Client: My target is a bacterial transmembrane protein, or possibly one domain of it: MTGVAPEALAVLDFWFLLPDHPGHGTYRPEWFRKDAAFDATIRDRFGAAVEAALNTTLDAGPDEALLARILLLDQFTRNIFRDTPRAFTGDAQALGLAETLVGAGRDKNLSPFQRWFAYLPFEHGESLLDQERAVALFAGLRREMKTAAFDSAYDYAIRHREVIARFGRFPHRNAILGRASTPEEIEFLKQAGSSF

My starting binder is a nanobody: EVQLVESGGGLVQAGGSLRLSCAASGFTSSNYDSGWYRQAPGKQRVVVASIFGDGSTNYPDSVKGRFTISRDNAKNTVYLQMNSLKPEDTAVYYCAKKRFPSSSGLEHWGQGTQVTVSS

The two are predicted to dock like this:
Amino acid sequence: MTGVAPEALAVLDFWFLLPDHPGHGTYRPEWFRKDAAFDATIRDRFGAAVEAALNTTLDAGPDEALLARILLLDQFTRNIFRDTPRAFTGDAQALGLAETLVGAGRDKNLSPFQRWFAYLPFEHGESLLDQERAVALFAGLRREMKTAAFDSAYDYAIRHREVIARFGRFPHRNAILGRASTPEEIEFLKQAGSSF
Amino acid sequence: EVQLVESGGGLVQAGGSLRLSCAASGFTSSNYDSGWYRQAPGKQRVVVASIFGDGSTNYPDSVKGRFTISRDNAKNTVYLQMNSLKPEDTAVYYCAKKRFPSSSGLEHWGQGTQVTVSS
């Protein structure tokens, strides 16, 4: 048995790059950009791991193992299953793992960019209370790091909370999830940035 | 079934204090995230205090230092102490509580209690 499985390490090394990589410890545009080649790479390398994560639970493990699973459930699902309901099916489990990390203060053992992704499950929730947790966590990162990337992360957390406060859900998910949009949501969806 | 009932609202002069209570039933744990929100006429419901499962709290700048959220686990009740009240604090105040820590993300809401602050 090992502390962190090789598969979990491979996820982290892929997403955050190895320490000797020139981009290590910096913002990566690939994280938040629609890119079919990047999606295909994730599918080819981690598709089986994503399927396994969606079909099992993980209740305990080292901080890095929990973070790797959050990435599989919350991020890689969005790359692999873009524009389908499956993109969101890992969100509830990812939220539980994020609650475990944050509730025990274990998130403080992660680097700032690792914490960014440990916190995104709160931002992705259609609950005002989860949104308040996300805003508080990203405010803390912003205070610590004081860079344009973390200013932007905080701004996105605020914008997500505004949408949930207004609609109680993310209107951009309506078509994907087969949810009928209200007239107000239809008008909102015409605006730039309504889908983040 | 889960139920939240707010109480303690009323009319108070500016500079005064009120304590709101949110009694919860149907919850199995007091460590779920909870919050107080307010809604003035024609405005969106906005947060004024949050208390998280780990006991940490958060407040927007508009009420920081004046409002304090707390909970009493034995009574399954969340409180909002509001001091130095201003006319701008006039609103219906709602409490919210998550039903489960890792649930589908839905929170439960109370019916609200009116707070009116006169100048």
């Amino acid at each position: 048995m090992t502390g962190v499985a090789p598969e979990a390490l491979a996820v982290l090394d892929f997403w955050f790059l190895l320490p000797d990589h020139p981009g290590h410890g910096t913002y990566r545009p690939e994280w938040f950009r629609k890119d079919a080649a990047f999606d295909a790479t994730i599918r080819d390398r981690f598709g089986a791991a994503v399927e396994a994560a969606l079909n099992t639970t993980l209740d305990a493990g080292p901080d890095e193992a929990l973070l790797a699973r959050i990435l599989l459930l919350d991020q890689f699902t969005r790359n692999i299953f873009r524009d389908t309901p499956r993109a969101f099916t890992g969100d509830a489990q990812a939220l539980g793992l994020a609650e475990t990390l944050v509730g025990a203060g274990r998130d403080k053992n992660l680097s700032p960019f690792q914490r960014w992704f440990a916190y995104l499950p709160f931002e992705h929730g259609e609950s005002l209370l989860d949104q308040e947790r996300a805003v508080a966590l990203f405010a803390g990162l912003r205070r610590e790091m004081k860079t344009a990337a973390f200013d932007s992360a905080y701004d996105y957390a605020i914008r997500h909370r505004e949408v949930i406060a207004r609609f109680g859900r993310f209107p951009h998910r309506n078509a994907i999830l087969g949810r009928a949009s209200t007239p107000e949501e239809i008008e909102f969806l015409k605006q730039a940035g309504s889908s983040f | 079934e889960v139920q939240l009932v707010e109480s303690g609202g009323g009319l108070v002069q500016a500079g005064g204090s009120l304590r709101l209570s949110c009694a919860a039933s149907g919850f199995t744990s007091s460590n779920y995230d909870s919050g107080w929100y307010r809604q003035a006429p024609g405005k969106q419901r906005v947060v004024v205090a949050s208390i998280f499962g780990d006991g940490s709290t958060n407040y927007p700048d508009s009420v920081k230092g004046r409002f304090t959220i707390s909970r009493d686990n034995a009574k399954n009740t969340v409180y909002l102490q509001m001091n130095s009240l201003k006319p701008e604090d006039t609103a219906v105040y709602y409490c919210a509580k998550k039903r489960f820590p890792s649930s589908s993300g839905l929170e439960h809401w109370g019916q609200g209690t009116q707070v009116t602050v006169s100048s």

Both are numbered sequentially, with no antibody numbering scheme. How does the binder sit?

Consultant: It lies against a mostly helical surface. The binder's Asp33 and Lys98 form salt bridges with target Arg133 and Asp130 respectively, while its Phe52 rests on target Glu132, Arg133 and Ala136. In CDR3, Ser102 hydrogen-bonds to target Glu99, and Glu107 to target Ser127. From the framework, Tyr37 and Trp109 cover target Leu128, and Val47 meets target Glu132. Every structure and binding outcome here is a computer prediction, not a measurement.

Client: The binder's Asn58, in CDR2, only grazes target Ala136. Is Asn58Arg an upgrade over the starting design?

Consultant: Yes, it's a predicted upgrade, and this mutant becomes the running best. Arg58 packs against target Ala136, and the binder's Glu107 gains a hydrogen bond to the backbone of target Leu129. The longer side chain probably reaches the helix better, enough to offset lying near the like charge of target Arg161.

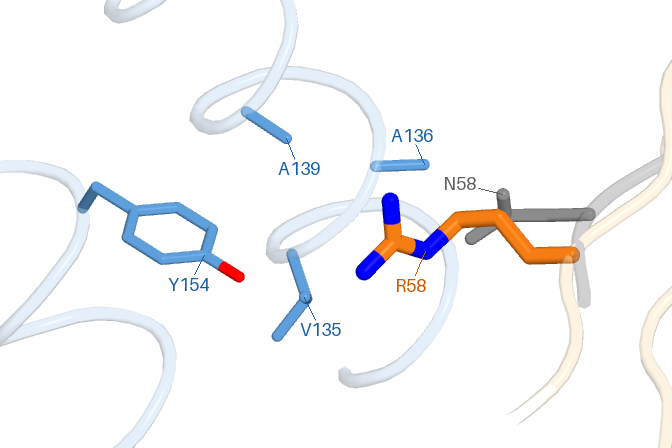
Asn58Arg is shown with the old side chain gray, the new one orange, and target Val135, Ala136, Ala139 and Tyr154 blue. The close-ups each come from a single predicted structure, whose polar contacts are dashed; a bond that most other predictions lack is treated as absent in the text.

Client: Phe52, also in CDR2, lies across target Glu132, Arg133 and Ala136. Is Phe52Leu deleterious to binding?

Consultant: Yes, it is predicted to be deleterious. Leucine only brushes target Arg133 and Ala136, although the binder's Phe100 picks up packing on target Val102, Gly103 and Phe122. A flat ring likely covers this stretch of helix better than a smaller, branched side chain.

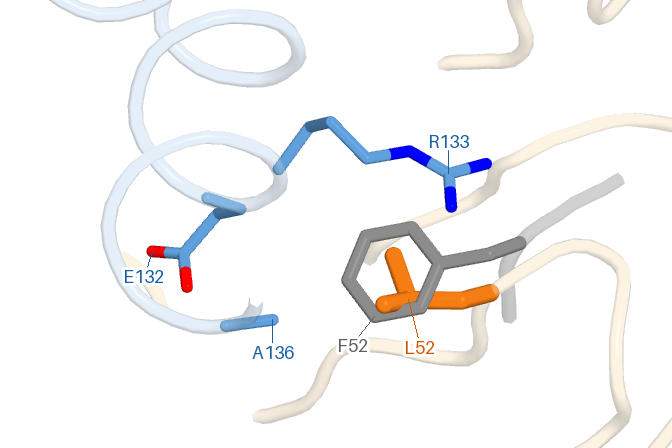
Phe52Leu is shown with target Glu132, Arg133 and Ala136.

Client: That same ring touches an acid, target Glu132, as well as a base, Arg133. Does Phe52Arg weaken or strengthen the grip?

Consultant: It greatly weakens the predicted grip, and no reliable binding arrangement emerges. Any attraction to target Glu132 may be outweighed by losing the ring and putting a positive charge beside target Arg133.

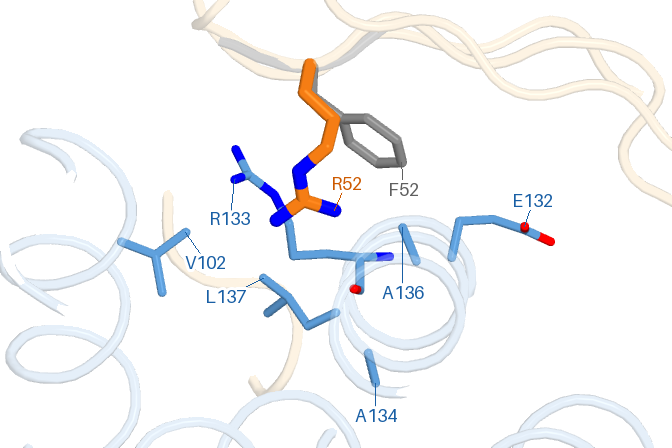
Phe52Arg is laid onto the running best's pose, with target Val102, Glu132, Arg133, Ala134, Ala136 and Leu137.

Client: Glu107 in CDR3 packs against target Ser127 and Leu129, hydrogen-bonding to the serine and to the leucine's backbone. Before I put Glu107Ser on the order sheet, does it hurt binding?

Consultant: Yes, binding is expected to suffer. Serine keeps the hydrogen bond to target Ser127 and the packing on Leu129, but loses the backbone bond and the packing on Ser127. It seems too short to do everything glutamate does.

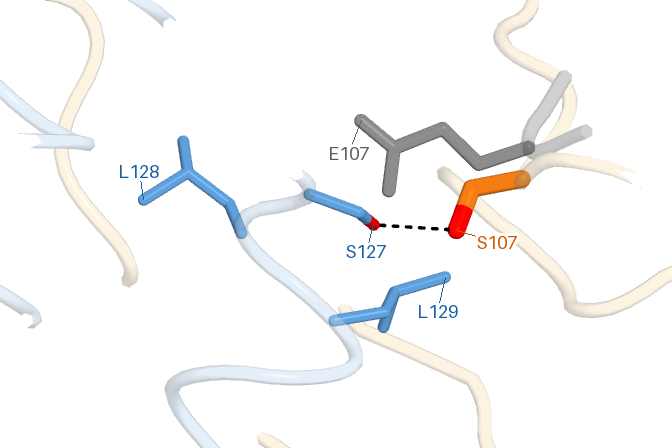
Glu107Ser is shown with target Ser127, Leu128 and Leu129.

Client: Ser34 in CDR1 makes only glancing contact with target Leu129. Does Ser34Leu compromise binding relative to the running best?

Consultant: Yes, it severely compromises predicted binding. The mutant has no dependable placement, so its contacts can't explain why. One possibility is that leucine is too bulky for this spot.

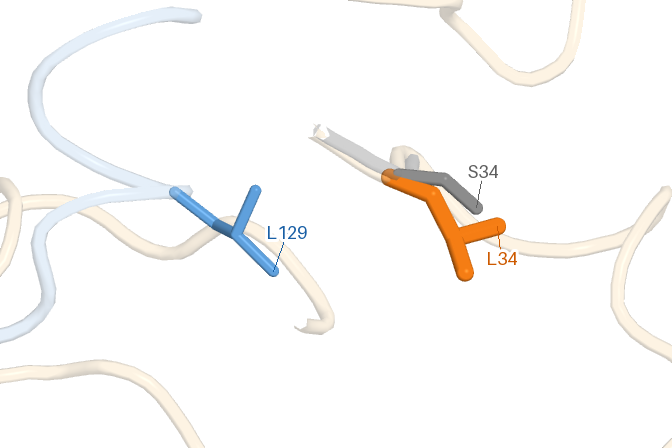
Ser34Leu is overlaid on the running best's pose beside target Leu129.

Client: Its neighbor Asp33 forms the salt bridge with target Arg133. Is Asp33Gln an upgrade?

Consultant: No, it's a predicted downgrade. Glutamine gives up the bridge, instead packing on target Leu129 and hydrogen-bonding to its backbone. Meanwhile, the binder's Lys98 loses its packing on that leucine, and Glu107 its hydrogen bond there. A neutral polar contact appears to be a poor substitute for the charge pair.

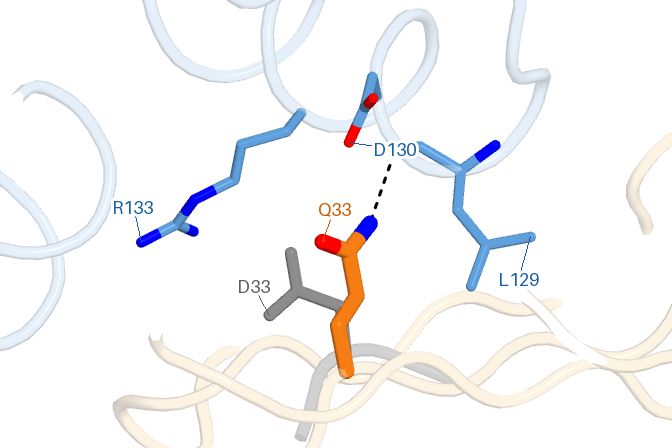
Asp33Gln is shown with target Leu129, Asp130 and Arg133.

Client: In the running best, Lys98 of CDR3 forms salt bridges with target Glu99 and Asp130 and leans on Leu129. Is Lys98Phe deleterious?

Consultant: Yes, strongly so in the prediction, which finds no convincing complex. The ring probably leaves those target acids without their positive partner while adding bulk beside them.

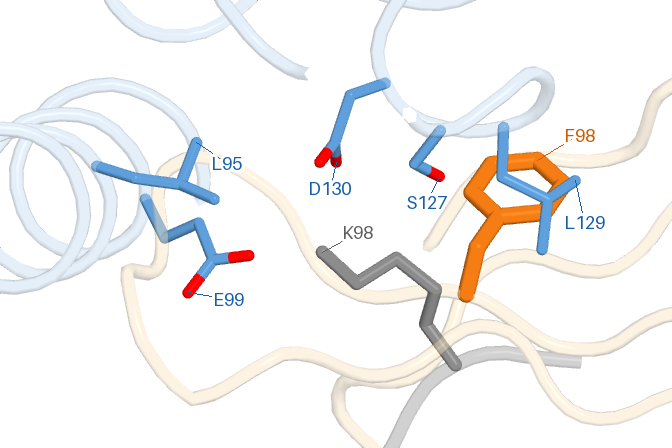
Lys98Phe is laid onto the running best's pose, with target Leu95, Glu99, Ser127, Leu129 and Asp130.

Client: Gly53 in CDR2 scarcely reaches target Arg133. Does Gly53Ser weaken or strengthen the grip?

Consultant: It strengthens the modelled grip greatly, and joins Arg58 in the running best. Ser53 hydrogen-bonds to target Arg133, and the binder's Phe100 gains packing on target Val102, Gly103 and Phe122. That packing also appears in the poorer Phe52Leu mutant, so the extra polar partner for the arginine is the likelier explanation.

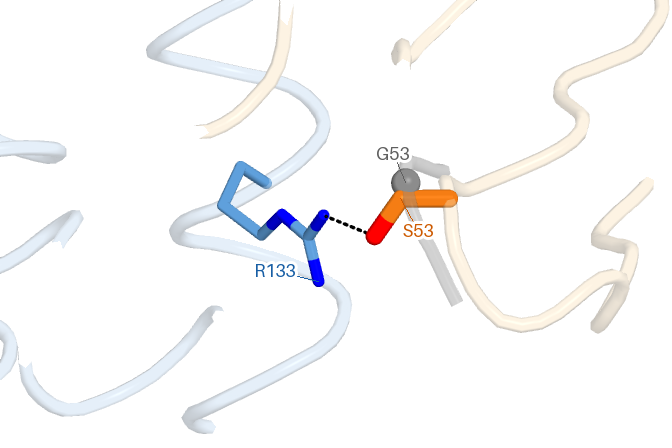
Gly53Ser is shown with target Arg133.

Client: With Ser53 in place, the binder's Asp33 still pairs with target Arg133. Before I order Asp33Ile, does it hurt binding?

Consultant: Yes, predicted binding suffers badly, and the binder can't be placed with confidence. Isoleucine offers neither aspartate's charge nor glutamine's hydrogen bonding, which suggests that Ser53 cannot stand in for the salt bridge.

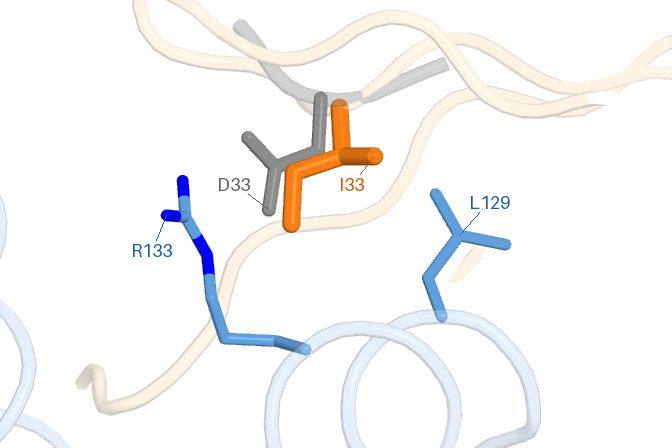
Asp33Ile is overlaid on the running best's pose, with target Leu129 and Arg133.

Client: The binder's Phe52 still covers target Glu132, Arg133 and Ala136. Does Phe52Leu compromise binding now that Ser53 is next door?

Consultant: Yes, it compromises computed binding here too. Leucine packs only on target Arg133, and a new contact between the binder's Glu107 and target Leu128 doesn't make up the difference. Reduced coverage of the helix again seems the cause.

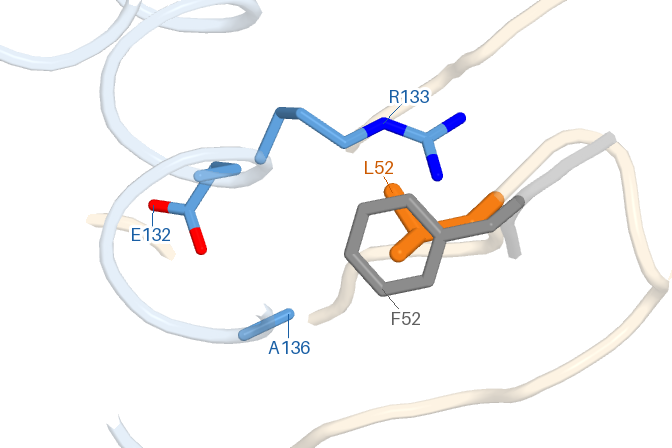
Phe52Leu is shown beside target Glu132, Arg133 and Ala136.

Client: The binder's Glu107 now hydrogen-bonds to target Ser127 and packs against it and Leu129. Is Glu107Arg an upgrade?

Consultant: No, it's a large predicted downgrade, with no trustworthy pose to inspect. Since serine also falls short, the site may need glutamate's particular reach and ability to accept hydrogen bonds. Arginine is longer, and its side chain donates them.

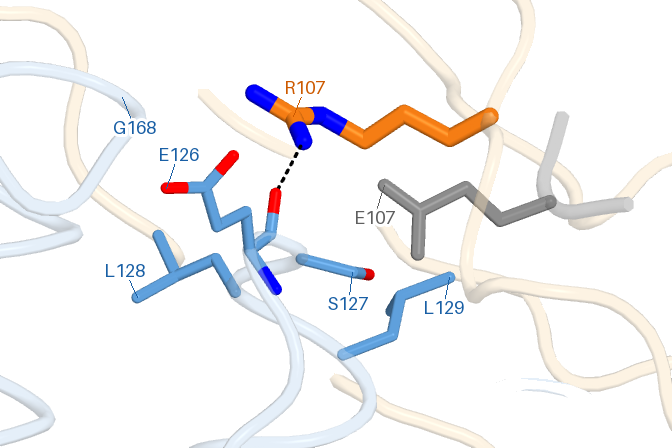
Glu107Arg is shown with target Glu126, Ser127, Leu128, Leu129 and Gly168.

Client: The binder's Lys98 currently rests on target Leu129 and pairs with Asp130. Is Lys98Leu deleterious?

Consultant: Yes, it is predicted to be highly deleterious, leaving the binder's position uncertain. With both leucine and phenylalanine faring so poorly, the missing positive charge is a likelier cause than ring bulk alone.

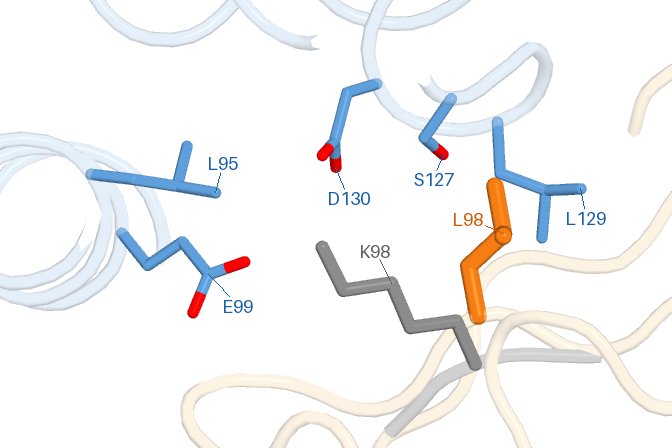
Lys98Leu is laid onto the running best's pose, with target Leu95, Glu99, Ser127, Leu129 and Asp130.

Client: Phe100 in CDR3 contacts target Glu99, Val102, Gly103, Phe122 and Arg133. Does Phe100Leu weaken or strengthen the grip?

Consultant: It strengthens the predicted grip, so the running best now carries Leu100 with Ser53 and Arg58. Leucine itself packs only on target Glu99 and Gly103. Elsewhere, though, the binder gains hydrogen bonds from Asn31 to the backbone of target Gly103 and from Ser102 to target Glu99, and its Arg45 meets target Leu128. The smaller side chain may let the rest of the binder settle more closely.

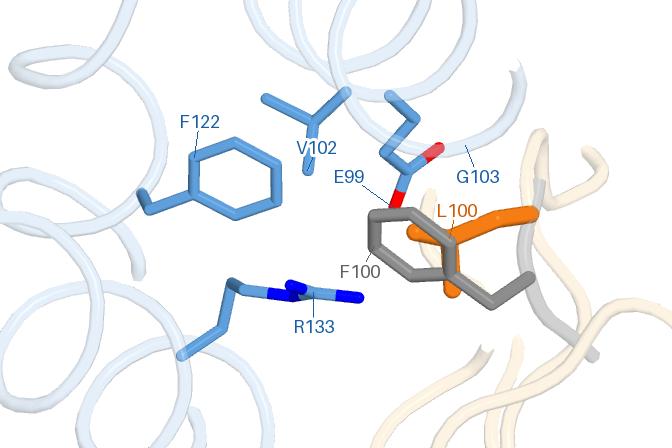
Phe100Leu is shown with target Glu99, Val102, Gly103, Phe122 and Arg133.

Client: The binder's Phe52 remains against target Glu132, Arg133 and Ala136. Before Phe52Asp goes on the order sheet, does it hurt binding?

Consultant: Yes, binding is expected to suffer heavily, and no credible docking results. Aspartate could in principle pair with target Arg133, but it removes the ring and may repel target Glu132. Neither charge seems to suit this position.

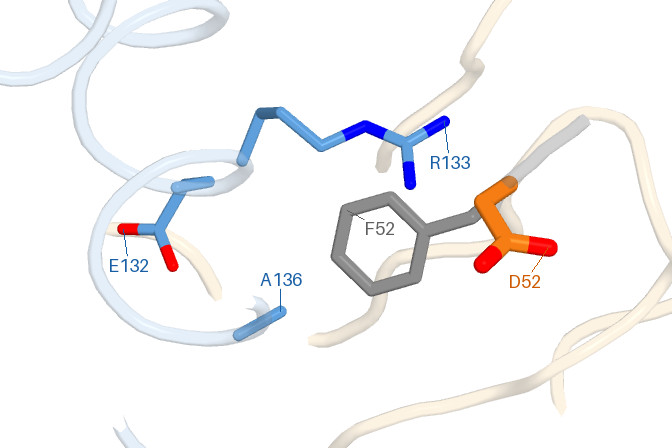
Phe52Asp is overlaid on the running best's pose, with target Glu132, Arg133 and Ala136.

Client: Gly105 in CDR3 just skims target Leu95. Does Gly105Glu compromise binding?

Consultant: Yes, it compromises modelled binding. Glutamate finds no lasting partner on the target. The binder's Asn31 and Leu100 lose their contacts with target Gly103, and its Arg45 comes off target Leu128. Glycine's flexibility may support a loop shape that those contacts depend on.

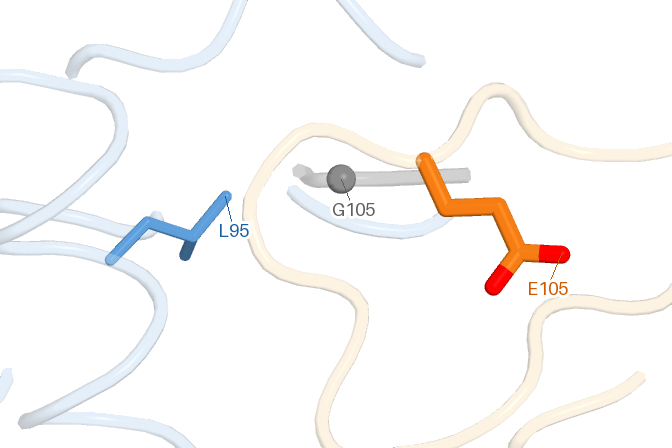
Gly105Glu is shown with target Leu95.

Client: Phe52Tyr adds a hydroxyl to the binder ring that lies on target Glu132, Arg133 and Ala136. Is that swap an upgrade?

Consultant: No, it's a steep predicted downgrade. Tyrosine packs only on target Arg133. The binder also loses Asn31's hydrogen bond to target Gly103, Arg45's packing on target Leu128 and Lys98's salt bridge to target Glu99. The hydroxyl may fit poorly and shift the whole binder, so being aromatic is apparently not enough.

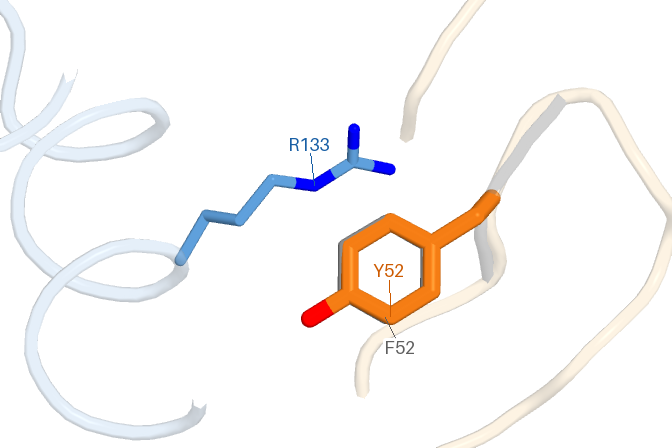
Phe52Tyr is shown with target Arg133, the old binder laid onto the new pose.

Client: Which design comes out best overall?

Consultant: The Gly53Ser/Asn58Arg/Phe100Leu mutant, which has a confidently modelled interface and is predicted to bind far better than the start. Its sequence is: EVQLVESGGGLVQAGGSLRLSCAASGFTSSNYDSGWYRQAPGKQRVVVASIFSDGSTRYPDSVKGRFTISRDNAKNTVYLQMNSLKPEDTAVYYCAKKRLPSSSGLEHWGQGTQVTVSS

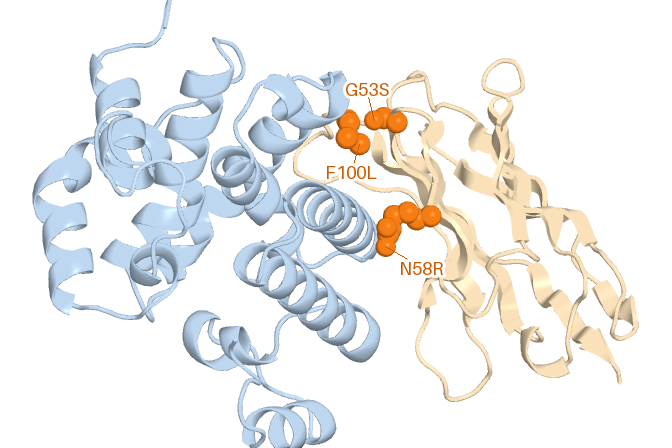
The whole complex shows the target in pale blue and the binder in pale orange, with the side chains of Gly53Ser/Asn58Arg/Phe100Leu as orange spheres.

Client: What does this target want from a binder?

Consultant: The predictions favor matched partners for its charged helical residues. Target Arg133 is best served by aspartate at binder position 33 and a small hydrogen-bonding serine at 53, while target Glu99 and Asp130 call for lysine at 98. On the binder, they also favor phenylalanine at 52 to cover the helix, arginine at 58 to reach target Ala136, glutamate at 107 beside target Ser127, and leucine over phenylalanine at 100. The framework's Tyr37 and Trp109 cover target Leu128 and Leu129, though no swap tests them.

They argue against neutral replacements at binder positions 33 and 98, serine or arginine at 107, and leucine, tyrosine or a charge at 52. Sparse contact is no guarantee of spare room either: the binder's small Ser34 and Gly105 are both predicted to do better than the larger residues tried there.